Binder design against an AsnC/Lrp ligand binding domain-containing transcription regulator

Target sequence: MTLPKTPPDSRALKRKVSAQILQLPGVSGIGVPKGQLTVYLEADSDDIRNRVREVLKTVSPETDVVFLVTGKFAKQDPD

Starting binder: SRYAAVKTVDGYRVRIEARKLKTGRLLLRVFVNGRFVKETKVRVDKNGNVYVDVELAPDTEVTLKIAASEFGPFMLQ

All structures and binding outcomes here are computed predictions, not measurements.

1. K7I replaces binder Lys7, a first-strand residue that hydrogen-bonds to target Ser28, Thr70 and the Gly71 backbone and lies against Thr70, Lys72 and Phe73. Modelling suggests that K7I enhances recognition of the target, making this mutant the incumbent. Ile7 gives up the hydrogen bonds but keeps the packing, so the site probably suits a compact hydrophobic side chain better than a charged one.

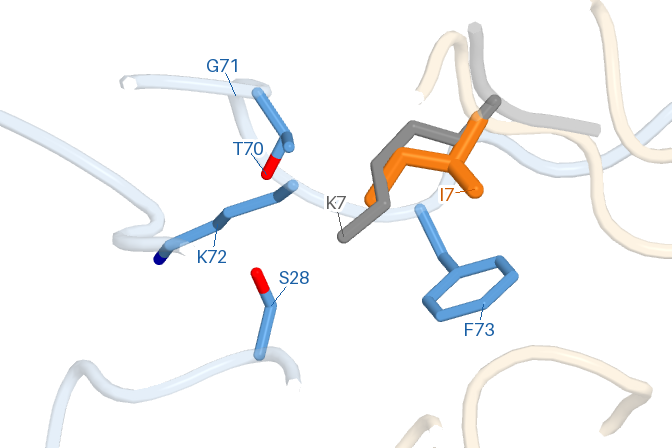
K7I, with the old side chain gray, the new one orange, and target Ser28, Thr70, Gly71, Lys72 and Phe73 blue. Here and below, any dashes link polar atoms that lie close in one sampled model; only those that persist from model to model count as bonds in the text.

2. E61R reverses the charge of binder Glu61, which grazes target Gly31 and Val32 from the sixth strand. It would seem to leave predicted affinity about where it was. Arg61 is equally peripheral, which may explain the indifference.

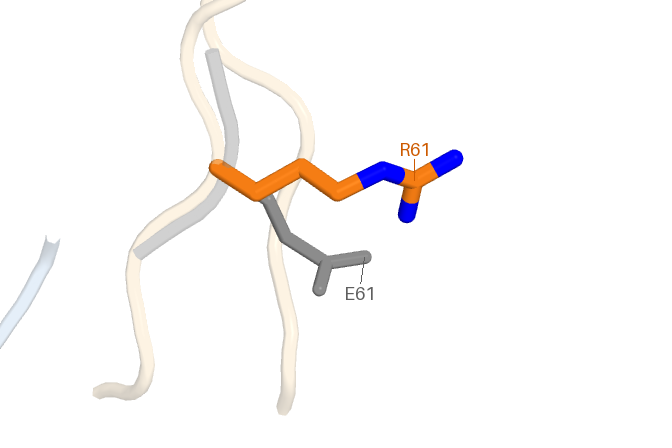
E61R, with no target residue near enough to draw.

3. E61V/L64G changes binder Glu61 along with Leu64, which rests against target Phe73. With these replacements, the target is expected to find the binder a looser partner. Val61 stays peripheral, Gly64 hardly reaches Phe73, and binder Val62 loses target Gly31. Glycine plausibly costs both packing and strand stability, though its effect is not isolated.

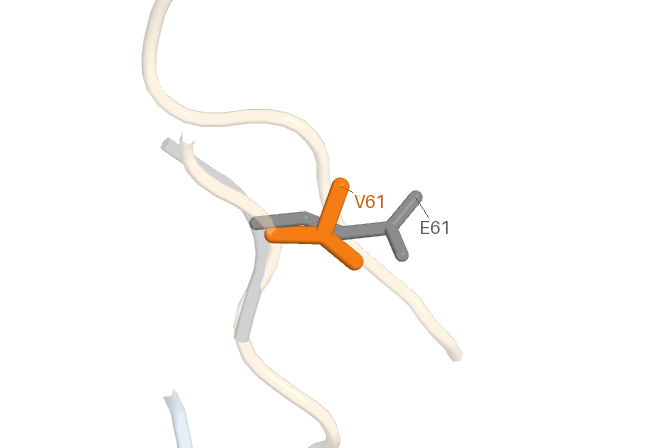
E61V, with no target residue within drawing range.

4. Y3E/D10N alters two binder loop residues: Tyr3, without a lasting target contact in the incumbent, and Asp10, which packs against and hydrogen-bonds to target Tyr40. The short version: likely better binding, and both replacements carry forward. Asn10 keeps the same interactions and Glu3 stays free, so the contacts do not explain the gain.

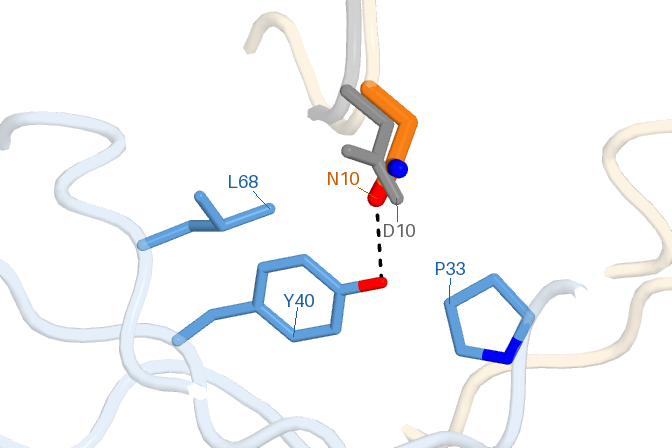
D10N beside target Pro33, Tyr40 and Leu68.

5. A5K/N10V/Y51I replaces binder Ala5, Asn10 and Tyr51, which meet target Phe73, Tyr40 and Leu22 respectively. This is likely a far poorer binder than the incumbent. The new residues keep those partners, but Val10 cannot hydrogen-bond to Tyr40, binder Ile7 loses target Thr70, and binder Ile16 and Leu64 lose Phe73. The damage may be cumulative.

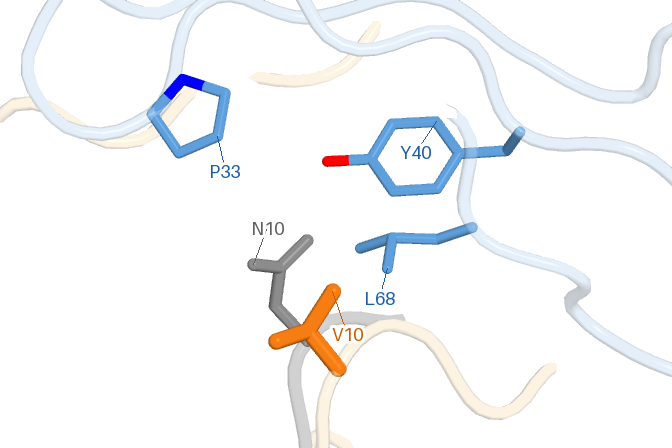
N10V beside target Pro33, Tyr40 and Leu68.

6. R25E reverses the charge of binder Arg25, a third-strand residue with no persistent target contact. As modelled, it appears to leave binding essentially unaffected. Glu25 also stays off the interface, presumably too remote to matter.

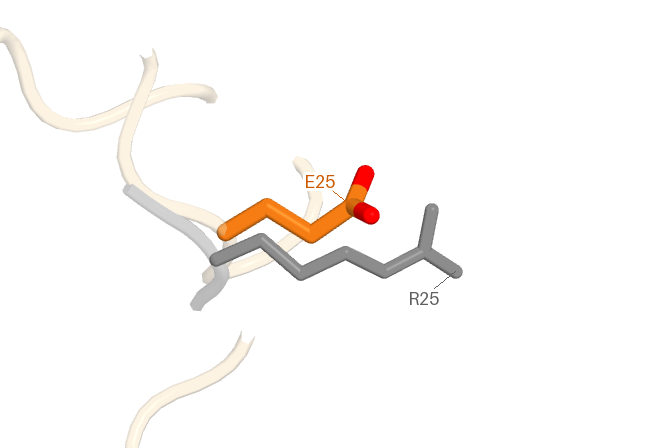
R25E, with no target residue close enough to show.

7. I7L swaps binder Ile7, which sits against target Thr70 and Phe73, for its isomer. The model suggests little effect on recognition, and Ile7 stays. Leu7 holds both contacts and also meets target Lys72, implying that either branching pattern fits at this size.

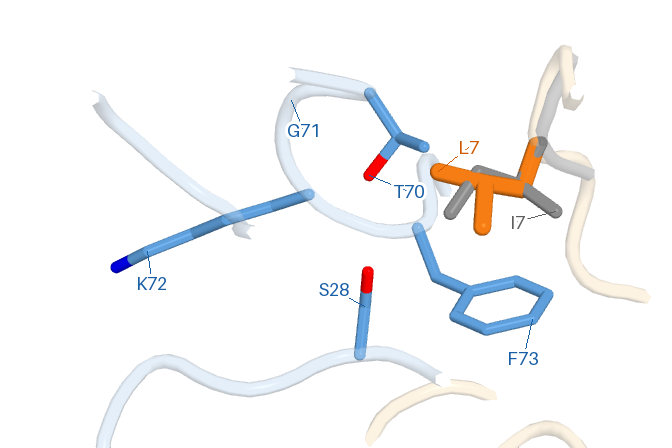
I7L among target Ser28, Thr70, Lys72 and Phe73.

8. K65Y replaces binder Lys65, whose side chain lies along target Leu22 and hydrogen-bonds to the backbone of Leu22, Leu24 and Val27. Predicted affinity would seem to end up far lower. Tyr65 keeps the main-chain pairing with target Ser28 and contacts Leu22 and Gln23, but those side-chain hydrogen bonds vanish. Lysine's ammonium group can serve several carbonyls at once, which tyrosine probably cannot imitate.

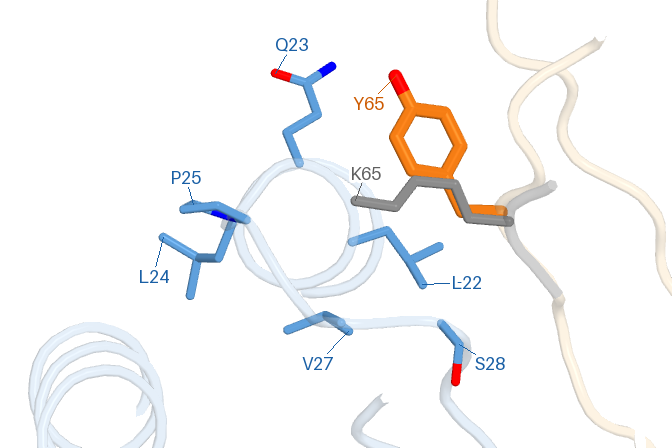
K65Y near target Leu22, Gln23, Leu24, Val27 and Ser28.

9. I7F puts an aromatic ring where binder Ile7 meets target Thr70 and Phe73. With it built in, the target is predicted to find a much looser partner. Phe7 retains only Phe73, binder Ala5 and Ile16 lose that residue, and binder Ala4 loses its backbone bond to target Gln76. The ring seems to crowd the site.

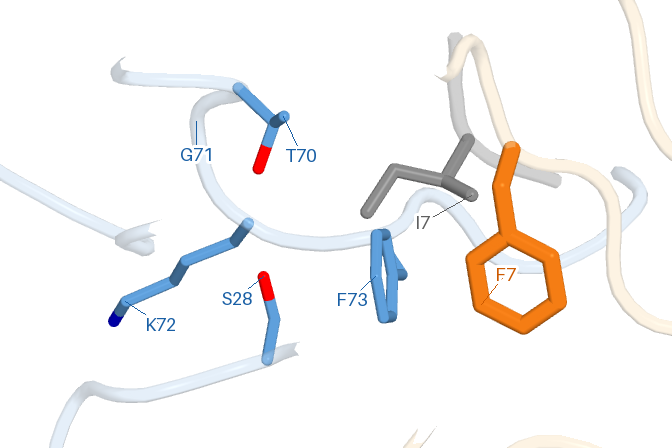
I7F among target Ser28, Thr70, Lys72 and Phe73.

10. S1I/A5Y changes binder Ser1 and Ala5, which touch target Pro78 and Phe73 respectively. In short: likely no change in binding. Tyr5 reaches target Lys75 as well as Phe73, while binder Arg2 takes over Pro78 from position 1. Position 5 apparently has room for more bulk, though opposing effects could cancel.

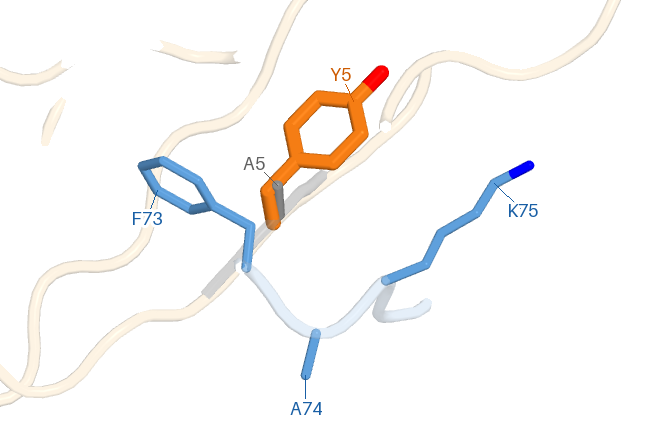
A5Y alongside target Phe73, Ala74 and Lys75.

11. S1Y replaces only binder Ser1, the neighbour of target Pro78. The mutant is likely a poorer binder than the incumbent. Tyr1 finds no stable contact. Losing Pro78 may matter, although Ile1 also lets it go without a net penalty, perhaps because Arg2 or Tyr5 compensates in that mutant.

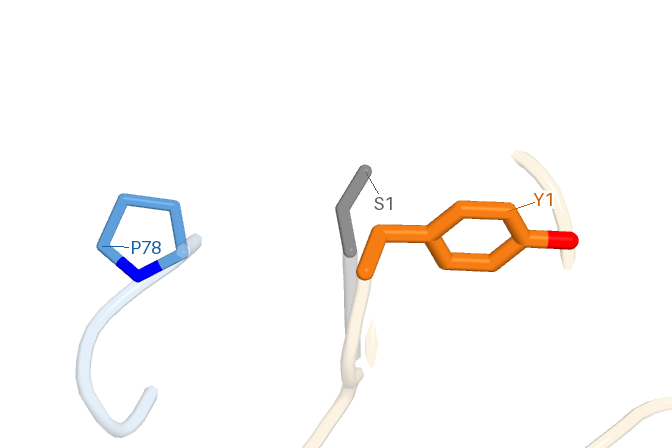
S1Y near target Pro78.

12. E3Q/A5N/I7V changes the binder's free Glu3, along with Ala5 on target Phe73 and Ile7 on Thr70 and Phe73. In the model, it appears to impair binding severely. Gln3 stays free and Val7 keeps both partners, but Asn5 only brushes target Phe73 and Ala74. A polar residue beside a shortened aliphatic one may cover Phe73 poorly.

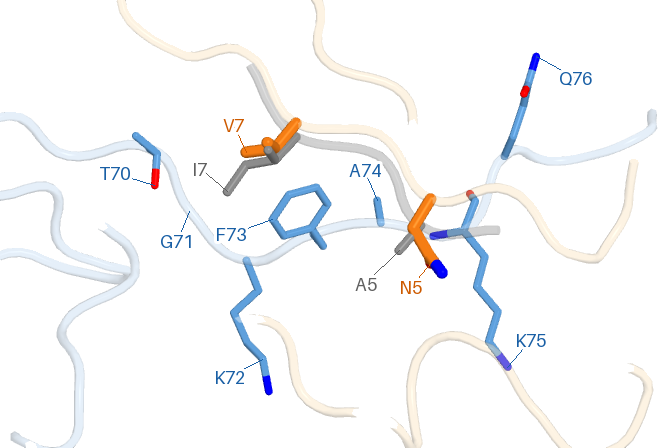
I7V and A5N along target Thr70 through Gln76.

13. R2Y/I7F/E70Y replaces binder Arg2, which grazes target Pro78, plus Ile7 on target Thr70 and Phe73, and Glu70 on Phe73. Modelling suggests that it greatly hinders recognition. Binder Tyr70 hydrogen-bonds to target Glu42 and meets Lys72 and Phe73, but Tyr2 is free, Phe7 again misses Thr70, and Asn10 loses its hydrogen bond to target Tyr40. Given mutant 9, I7F could suffice to explain this.

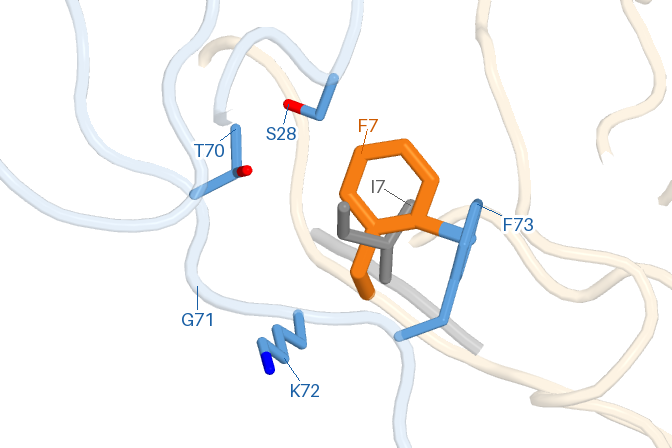
I7F with target Ser28 and Thr70 through Phe73.

14. S1Y/L64Y substitutes tyrosines for binder Ser1, on target Pro78, and Leu64, on target Phe73. It would seem to leave computed affinity much lower. Tyr1 disengages, Tyr64 still meets Phe73, and binder Asn10 loses its packing against target Tyr40. Since S1Y alone costs less, Tyr64 probably adds harm, perhaps through its bulk.

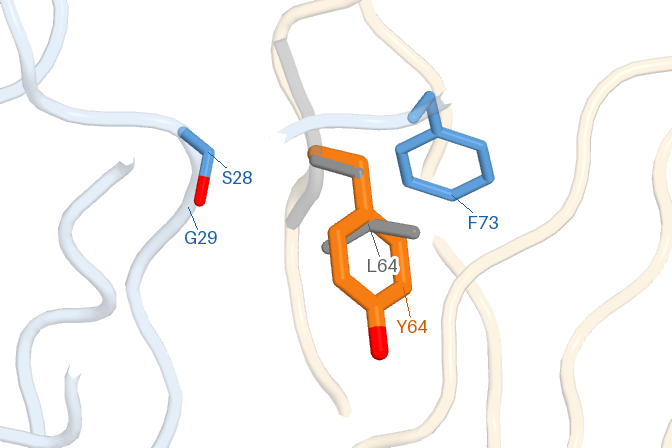
L64Y near target Ser28, Gly29 and Phe73.

15. V6I/V62W enlarges binder Val6, which pairs with the target's Ala74 backbone and touches Gln76, and Val62, which lies on target Gly31 and Tyr40. The target is expected to find this mutant a far looser partner. Ile6 behaves as before. Trp62 adds target Pro33 and binder Glu61 gains a salt bridge to target Lys14, but binder Asn10 loses Tyr40, possibly displaced by the indole.

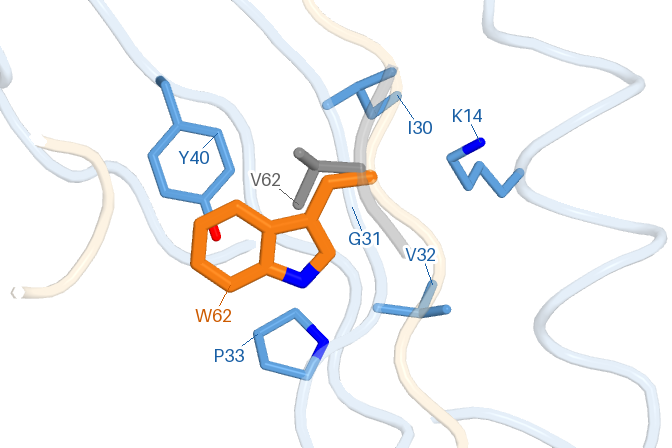
V62W near target Lys14, Gly31, Pro33 and Tyr40.

16. I7S/I16L/Y51M changes binder Ile7, on target Thr70 and Phe73, Ile16, also on Phe73, and Tyr51, on target Leu22. Briefly: likely worse binding. Leu16 and Met51 keep their partners, while Ser7 still touches Phe73 but trades Thr70 packing for a hydrogen bond to its backbone. Binder Glu70 loses Phe73. Reduced hydrophobic cover is a plausible cause.

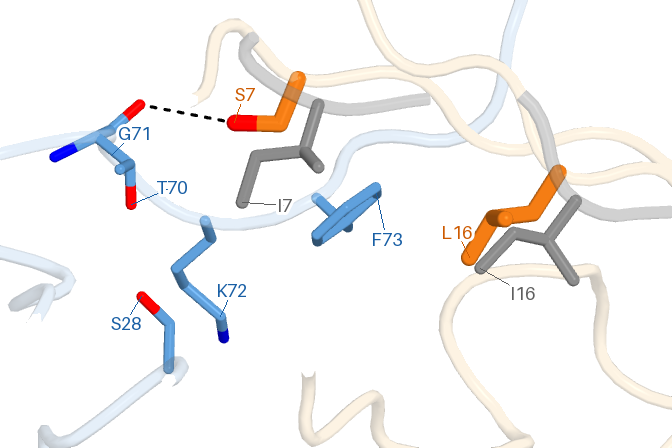
I7S and I16L near target Ser28, Thr70 and Phe73.

17. I7W places the largest side chain where binder Ile7 contacts target Thr70 and Phe73. It likely makes a much poorer binder than the incumbent. Trp7 misses Thr70, and binder Ile16 and Leu64 come away from Phe73, consistent with the crowding inferred for phenylalanine.

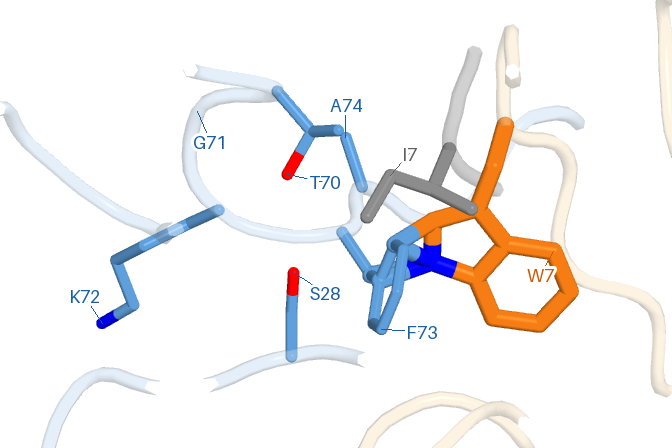
I7W among target Ser28 and Thr70 through Ala74.

18. A5L/V52P/E70D replaces binder Ala5 and Glu70, both on target Phe73, and Val52, a loop residue off the interface. As modelled, it appears to enhance binding, and it becomes the incumbent. Leu5 spans target Phe73 and Lys75, and binder Val6 gains packing against target Ala74. Pro52 stays free, and Asp70 merely skims Lys75. Added hydrophobic contact or a stiffer loop could help, but no replacement is isolated.

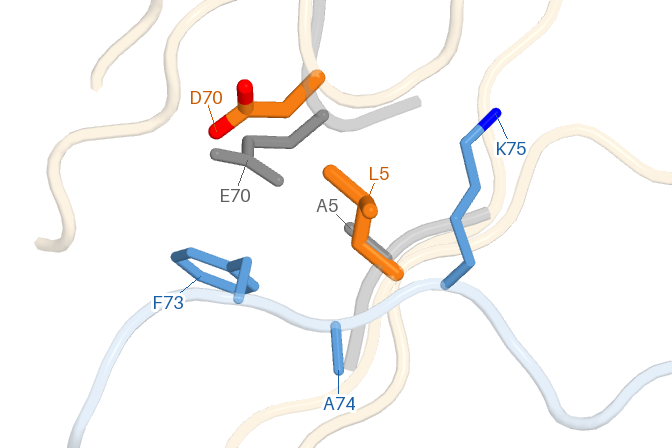
A5L and E70D beside target Phe73, Ala74 and Lys75.

19. L5W/I7F replaces binder Leu5, on target Phe73 and Lys75, and Ile7, on target Thr70 and Phe73. The model suggests that it sharply hinders recognition. Trp5 makes only glancing contacts, Phe7 loses Thr70, and binder Ile66 leaves Phe73. Crowding at position 7 probably recurs, with Trp5's share uncertain.

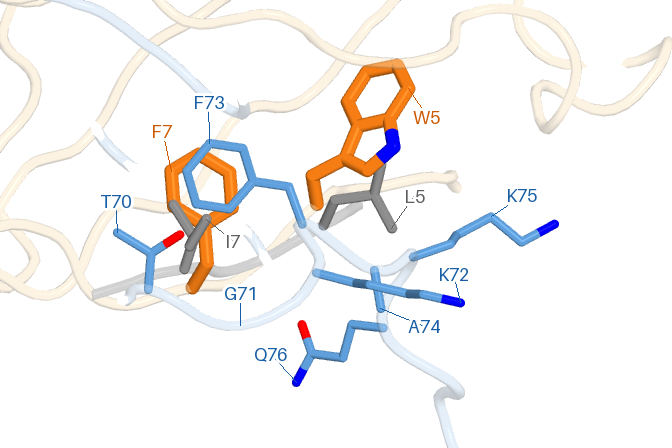
L5W and I7F along target Thr70 through Gln76.

The best design is mutant 18, which carries Y3E/A5L/K7I/D10N/V52P/E70D and is predicted to bind far better than the start, with a confidently modelled interface.

Final binder: SREALVITVNGYRVRIEARKLKTGRLLLRVFVNGRFVKETKVRVDKNGNVYPDVELAPDTEVTLKIAASDFGPFMLQ

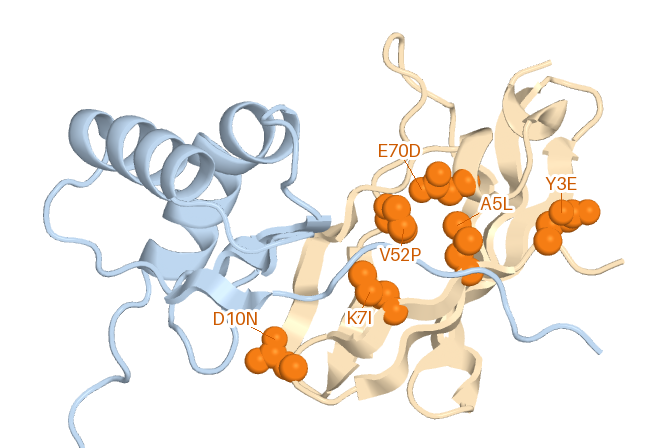
The final complex, with the target pale blue, the binder pale orange, and side chains that differ from the start as orange spheres.

The predictions favor a binder that pairs backbones with the target along two stretches: binder Ala4 and Val6 with target Gln76 and Ala74, and binder Thr63 and Lys65 with target Ile30 and Ser28. Around target Phe73 they favor aliphatic side chains, most clearly isoleucine or leucine at binder position 7, accompanied by Leu5, Leu64 and the untested Ile66. They also favor lysine at 65 for the target backbone around Leu22 to Val27. On evidence from combined replacements, target Tyr40 is best met by a hydrogen-bonding residue such as asparagine at binder position 10 and a small one such as valine at 62.

The clearest things to avoid are phenylalanine or tryptophan at binder position 7, tyrosine at 65 and, less severely, tyrosine at 1. Glycine or tyrosine at 64 and tryptophan at 62 are also suspect, while charge reversals at 25 and 61 bring no predicted benefit.